# Replacing residues in a minibinder against a barstar domain protein

The target is a barstar (barnase inhibitor) domain-containing protein from Streptomyces.

Target sequence: MSNATWWERNEEEVRVVPIDSTLSVARALPPTGLIYSARMRGQEMNDSEGVFTQFHEALRLPGHFGWNWNALRDCLTDLRWISAKHFLLTIDDADAVLSESAEEREILFRTLNDAVKFWAEQPELPGQEKITFQAVLLCPPDAASASWAG

Starting minibinder: SLEDIKEKFGMTEEQFEKFLEIYYETKEEYFEEAFERHERAGDDSNFIDGDPDKFWDKFKKKAREYFKKEGFSEEELEELFREFREFLEELERR

Here is the predicted structure of the unmutated complex.
């Protein structure tokens, strides 16, 4: 098989998962290291301000956070204010997120994928432990791929 | 690699799949309990405390129950668990 299973490597993409599957979140985590779990409510993310608010609260974003997409991306590729080995971001009810703006849904999806790829590609450096970063979008089963296909 | 571990310890395909299944199920049970505990506490804690030794003790106990019936000695199993754990820890460091 060309693709590794979840236990063999970090995910390189945002995972879109049917909400009736409870197993996938826990399976993404290795059994070692401190985990920071950031759960966000998609029903509170109807527009970009709601999105930034959920991320700000869930990830304790710093006070200089600029409340725009570039600022969010910078924070997701930094994370130095949270001391953890593994980051797991979960967005519930993802079909409600930015439901009236396909353009902004695409921006969010790209922002998350950029962060996942950034951390997956981070080389191990002396004195600096590699961080794992995963993002999971929980959708109704019928809507999972269609909502976030772009 | 996992295939190297399977071959080194002489596991059939069915035994190897069962080994990974036990690991997977134990991990899910362990973390689901941890997530539920954090939600019931009702605080803002986003940190999930891992106790890898407790996880591994739980996993090894379950795996021994199956694999001793399959003819593996205690000595073989202890080496298998050590090598599997080392493999996973190396994978996480990359």
């Amino acid at each position: 098989m060309s693709n590794a299973t979840w236990w063999e490597r970090n995910e390189e993409e945002v995972r879109v998962v049917p909400i009736d599957s409870t197993l996938s979140v826990a399976r993404a985590l290795p059994p070692t290291g401190l985990i920071y779990s950031a759960r966000m409510r998609g029903q509170e993310m109807n527009d970009s301000e709601g999105v930034f608010t959920q991320f700000h609260e869930a990830l304790r974003l710093p006070g200089h956070f600029g409340w725009n997409w570039n600022a969010l991306r910078d924070c997701l590729t930094d994370l130095r204010w949270i001391s953890a080995k593994h980051f797991l971001l979960t967005i519930d009810d993802a079909d409600a997120v930015l439901s009236e703006s396909a353009e902004e849904r695409e921006i969010l999806f790209r922002t998350l994928n950029d962060a996942v790829k950034f951390w997956a590609e981070q080389p191990e450096l002396p004195g600096q432990e590699k961080i794992t970063f995963q993002a999971v979008l929980l959708c109704p089963p019928d809507a999972a791929s269609a909502s976030w296909a772009g | 690699s996992l295939e190297d571990i399977k071959e080194k310890f002489g596991m059939t395909e069915e035994q190897f799949e069962k080994f990974l299944e036990i690991y997977y199920e134990t991990k899910e049970e362990y973390f689901e309990e941890a997530f539920e505990r954090h939600e019931r506490a009702g605080d803002d804690s986003n940190f999930i405390d891992g106790d890898p030794d407790k996880f591994w003790d739980k996993f090894k106990k379950k795996a021994r129950e199956y694999f001793k019936k399959e003819g593996f000695s205690e000595e073989e199993l202890e080496e298998l668990f050590r090598e599997f754990r080392e493999f996973l820890e190396e994978l996480e460091r990359r």

None of these binders has been made or tested, so the structures and binding effects are all predictions.

## F31→I/N46→P/F47→Q

The F31→I/N46→P/F47→Q mutant is predicted to bind worse than the starting design, which remains the template. In that template, binder F31 in helix 2 rests against target A26, L29, P30, P31 and I35. Binder loop residue N46 hydrogen-bonds to target Y36 and S37, and strand residue F47 covers target L34, Y36 and I82. The mutant cannot be placed reliably, so lost hydrophobic packing is only a possible cause.

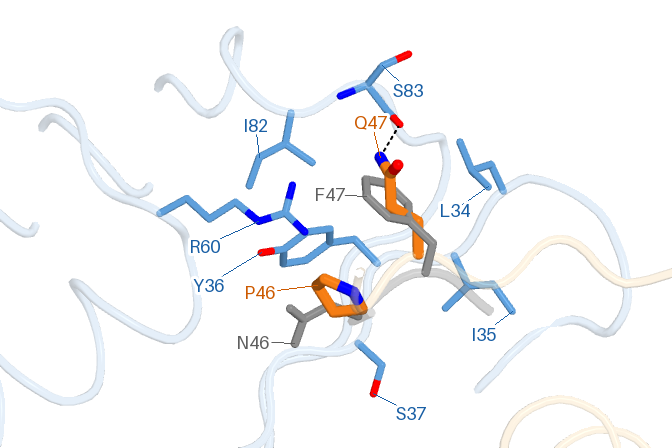
F47→Q and N46→P near target L34, Y36 and S37, with old side chains gray, new ones orange and target residues blue. The close-ups each come from a single predicted structure, whose polar contacts are dashed; the text goes by what most predictions agree on, which may be fewer bonds.

## Y24→F/E39→K

Predicted binding is about the same with Y24→F/E39→K, and the template stays. Both replacements lie in helix 2. Binder Y24 touches target W6, W7 and R27 and hydrogen-bonds to the arginine, while binder E39 only grazes target R39. Removing the hydroxyl and reversing the charge have no clear net effect, though the mutant's pose is uncertain.

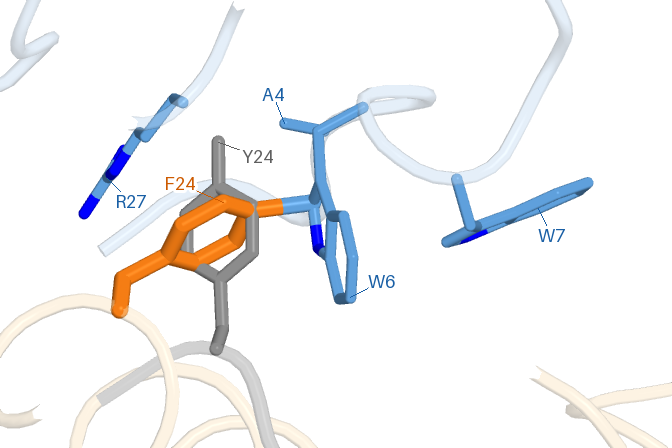
Y24→F beside target W6, W7 and R27.

## Y23→E/F47→L/G50→L/F55→I

The Y23→E/F47→L/G50→L/F55→I mutant is predicted to bind far better and becomes the template. Binder loop residue G50 has no consistent partner, but leucine there nestles against target P30, T32 and I35 and forms a backbone hydrogen bond with target G33. Binder L47 still covers target L34 and Y36, E23 in helix 2 reaches target W6, and I55 in helix 3 largely releases target P31.

Extra packing and backbone pairing at position 50 are a plausible source of the gain, but the four replacements cannot be separated.

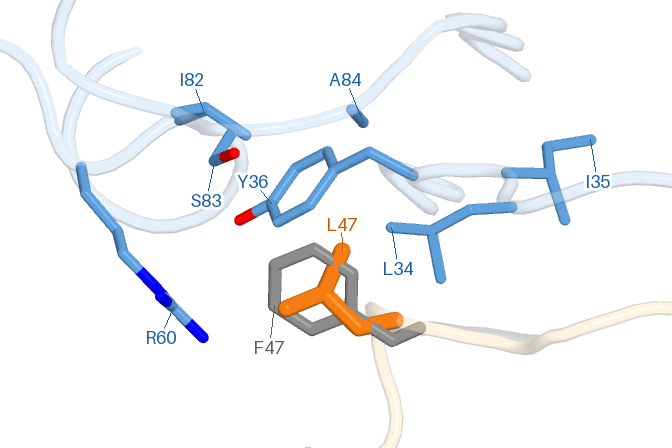
F47→L beside target L34, Y36 and I82.

## D44→M/I48→W

With D44→M/I48→W, predicted binding is far worse, and the pair is dropped. Binder loop residue D44 forms a salt bridge with target R60, which methionine cannot do. Binder I48 pairs its backbone with target I35, and a bulky tryptophan might disturb that strand pairing. There is no dependable mutant pose to check either idea against.

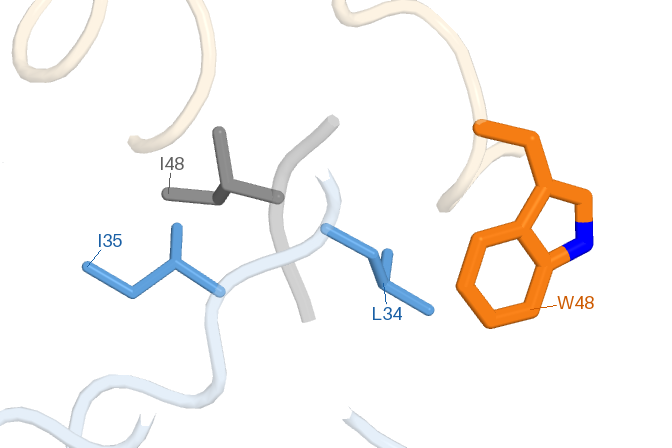
I48→W, laid onto the template's pose, beside target L34 and I35.

## F31→D/L47→Y/P52→Q/E92→H

The F31→D/L47→Y/P52→Q/E92→H mutant is predicted to bind far worse, leaving the template as it is. Binder F31 lies against target L29, I35 and S37, and L47 against target L34 and Y36. Binder P52 in helix 3 touches target T32, to which E92 in helix 4 hydrogen-bonds. Placing aspartate in a largely nonpolar patch is probably costly, but the new contacts are unresolved.

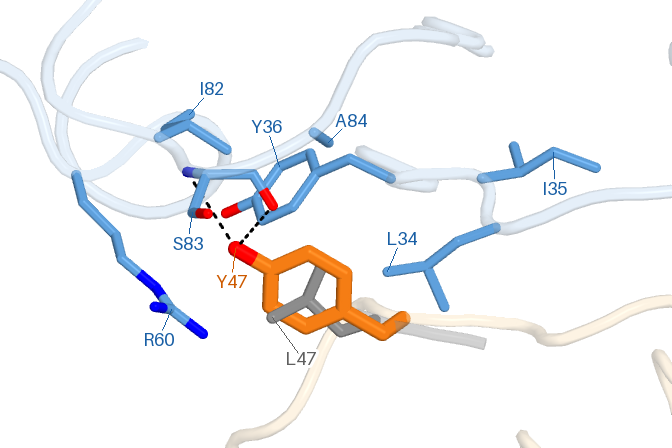
L47→Y near target L34, Y36 and R60.

## L47→Y/E92→H

Taken by themselves, L47→Y/E92→H also give far worse predicted binding, so neither is kept. The previous result therefore need not come from binder positions 31 and 52. Tyrosine may fit poorly against target L34 and Y36, or histidine may forfeit the hydrogen bond to target T32. The pose is too uncertain to decide.

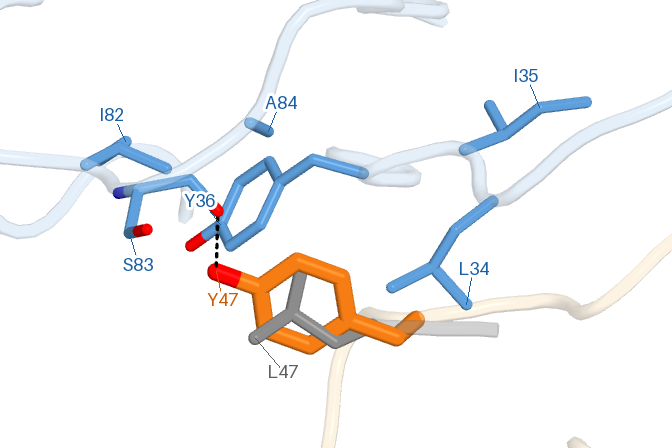
L47→Y with target L34, Y36 and I82.

## F16→H/K27→Y/E32→S

Carrying F16→H/K27→Y/E32→S, all in helix 2, the binder is predicted to bind far worse, and the template stands. Binder K27 hydrogen-bonds to the backbone of target L29, E32 forms a salt bridge with target R39, and F16 has no regular target contact. Losing those polar links could explain the drop, although the mutant has no trustworthy placement.

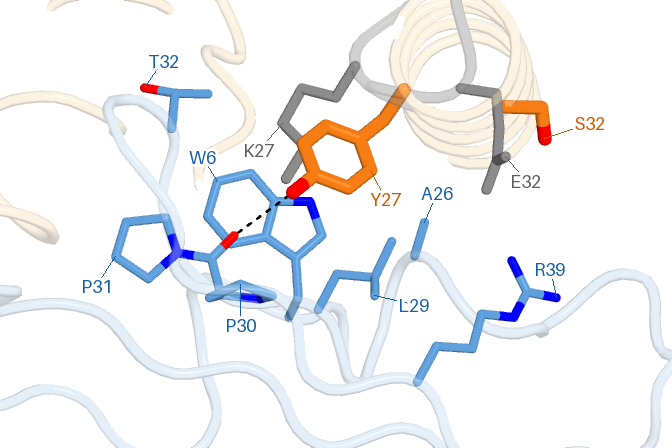
K27→Y and E32→S with target L29, P31 and R39.

## F35→K/D49→R

The F35→K/D49→R mutant is predicted to bind better and takes over as the template. On the binder strand, D49 only skims target G33 and L34, whereas the longer arginine lies against that leucine. In helix 2, K35 gives up the phenylalanine's contact with target R39, and binder E32 loses its salt bridge to the same residue. The new strand packing may compensate, but the contacts do not fully explain the gain.

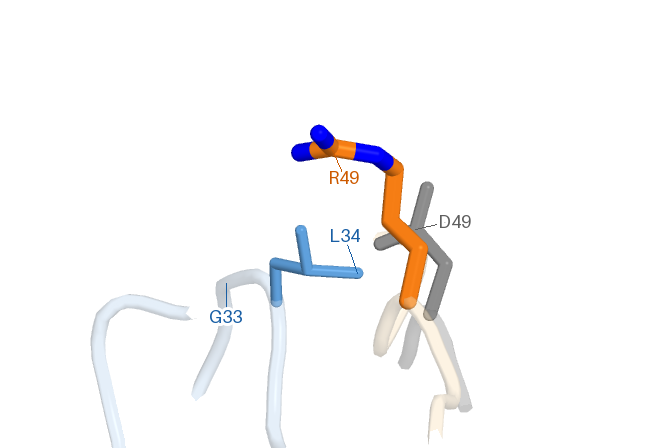
D49→R beside target G33 and L34.

## R49→V/I55→M/E92→S/R94→Y

Predicted binding is far worse for R49→V/I55→M/E92→S/R94→Y, which is set aside. Binder V49 scarcely reaches target L34, and S92 loses the backbone hydrogen bond that E92 makes to target K85. Binder positions 55 and 94 are marginal both before and after. Elsewhere, binder D44 loses its salt bridge to target R60 and binder L88 leaves target P31, suggesting a broader loosening.

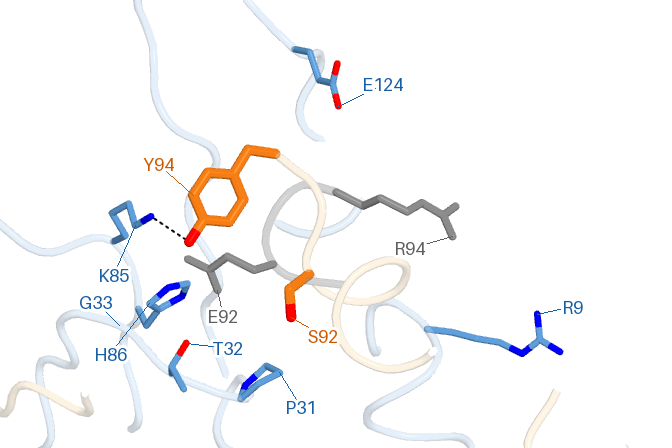
R94→Y and E92→S near target R9, K85 and E124.

## Y24→L/E92→A

The Y24→L/E92→A mutant is predicted to bind worse and is not carried forward. Binder Y24 touches target T5 and R27, while leucine spreads across target W6, L23, A26 and R27. Binder A92 meets target P31 but lacks the bond to target K85. That loss, together with the loss of binder D44's salt bridge, may outweigh the added packing.

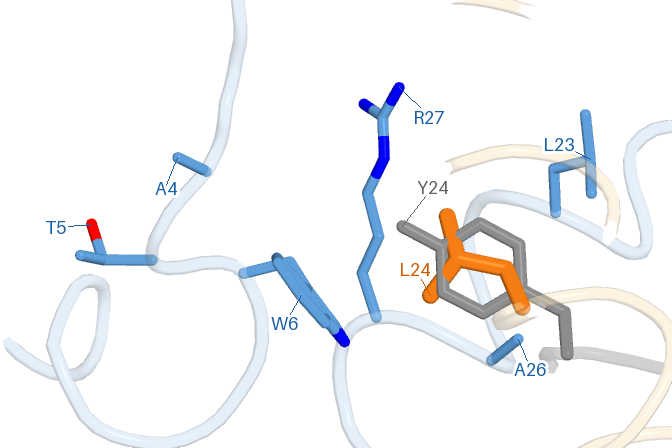
Y24→L among target W6, L23, A26 and R27.

## F31→N/N46→H/F87→Q

With F31→N/N46→H/F87→Q, the binder is predicted to bind far worse, so the template is unchanged. Binder F31 contacts target L29 and S37, N46 hydrogen-bonds to target Y36 and S37, and F87 in helix 4 has no lasting target contact. Trading both phenylalanines for polar amides could weaken the interface and the binder's own fold, but no reliable pose emerges.

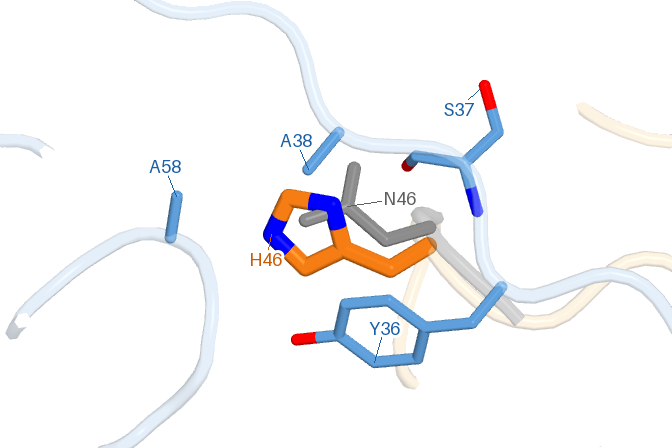
N46→H beside target Y36, S37 and A38.

## Y24→L/F31→I

For Y24→L/F31→I, the prediction is worse binding, and the template holds. Binder L24 sits on target A26 and R27, while I31 keeps target L29 but loses target S37. The binder also shifts, gaining some polar contacts but breaking the hydrogen bond from its N46 to target Y36 and lifting its L91 off target W7. Isoleucine may be too short to seat helix 2 as phenylalanine does.

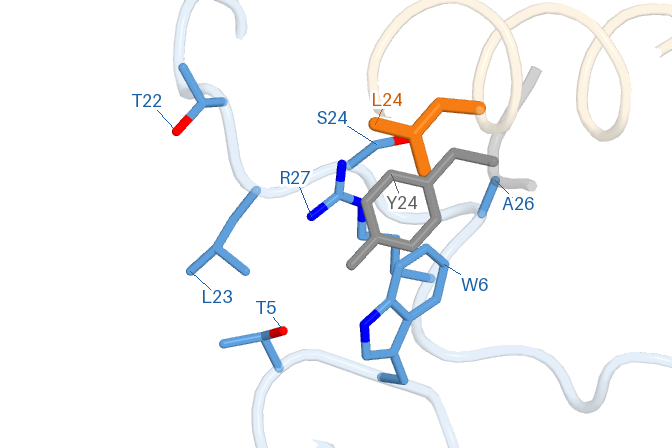
Y24→L near target T5, A26 and R27.

## Y24→L/N46→P/L91→V

The Y24→L/N46→P/L91→V mutant is predicted to bind better and becomes the template. Binder L24 fits against target L23, A26 and R27. Binder P46 gives up the hydrogen bond to target Y36 but touches that ring and target R60, retaining the backbone bond with target S37. In helix 4, V91 stays on target W7 and adds a backbone hydrogen bond to target R9.

Although binder D44 loses its salt bridge, the unchanged binder E28 gains hydrogen bonds to the backbone of target S24 and V25, which may contribute to the improvement. Y24→L and N46→P both appear in earlier unsuccessful mutants, so a group's outcome says little about any one member.

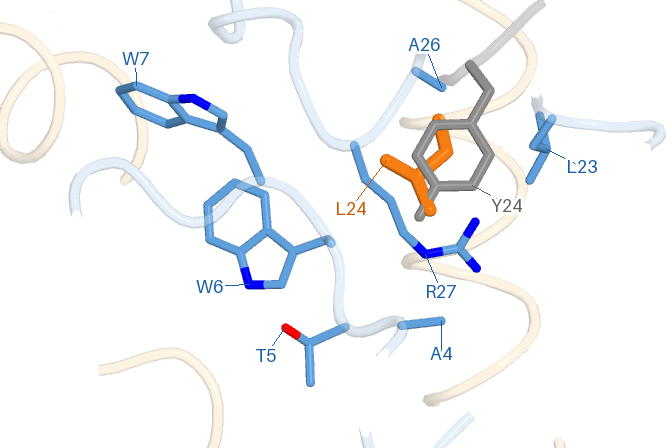
Y24→L with target L23, A26 and R27.

## E28→Y/I55→Q

Predicted binding turns far worse with E28→Y/I55→Q, and both are discarded. From helix 2, binder E28 hydrogen-bonds to the backbone of target S24, V25 and A26 and to the serine's side chain. Tyrosine loses this network and merely leans on target T22. Binder position 55 hardly meets target P31 either way, making E28 the likelier cause.

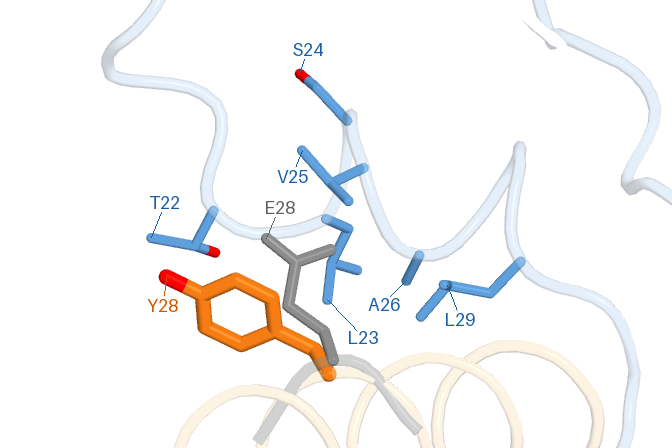
E28→Y beside target T22, S24, V25 and A26.

## E28→V/E92→D

The E28→V/E92→D mutant is predicted to bind far worse and does not replace the template. Binder V28 touches target A26, but its side chain cannot hydrogen-bond. The shorter D92 still contacts target P31 and the T32 side chain, yet loses the bonds to target K85 and the T32 backbone. Either replacement could contribute.

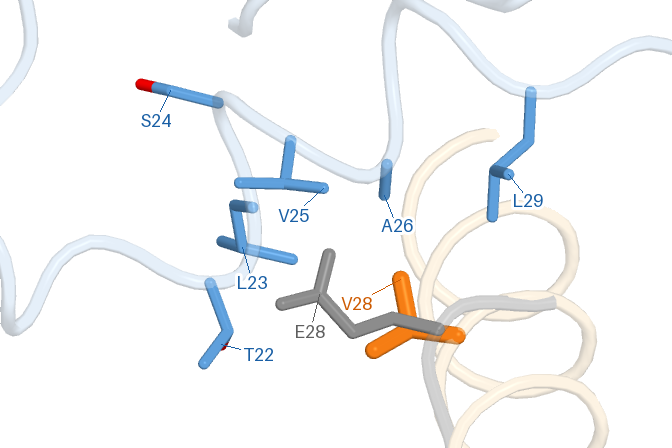
E28→V beside target S24, V25 and A26.

## The resulting design

The best design combines Y23→E/F47→L/G50→L/F55→I, F35→K/D49→R and Y24→L/N46→P/L91→V. It is predicted to bind far better than the start, with a confidently modelled interface.

Final sequence: SLEDIKEKFGMTEEQFEKFLEIELETKEEYFEEAKERHERAGDDSPLIRLDPDKIWDKFKKKAREYFKKEGFSEEELEELFREFREFLEEVERR

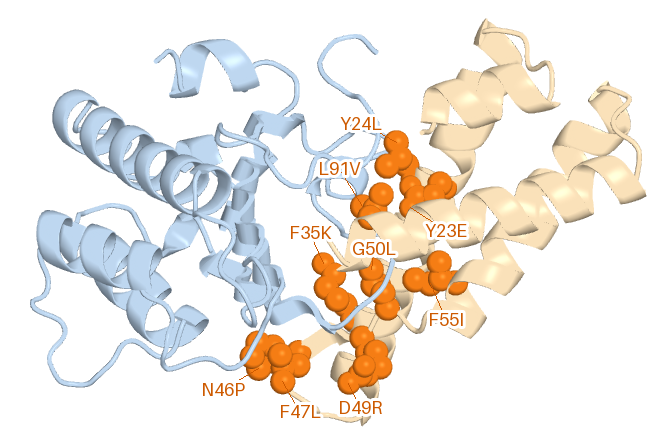
The final complex, with the target pale blue, the binder pale orange and side chains that differ from the start as orange spheres.

## What this target wants from a binder

On binder helix 2, the predictions favor glutamate at 28, whose carboxylate suits the backbone of target S24 to A26, and lysine at 27 for the backbone of target L29. Nonpolar side chains flank them: leucine at 24 against target L23 and A26, and phenylalanine at 31 against target V25, L29 and I35.

They also favor backbone pairing from binder positions 46, 48 and 50 to target S37, I35 and G33. Proline at 46 and leucines at 47 and 50 cover the neighboring target side chains. On binder helix 4, valine at 91 meets target W7, and glutamate at 92 links to target T32 and K85.

The predictions argue against replacing binder E28 or E92, putting smaller or polar residues at 31, and introducing tyrosine at 27 or 47 or tryptophan at 48. Because every mutant carries several replacements, each of these single-position preferences remains an inference.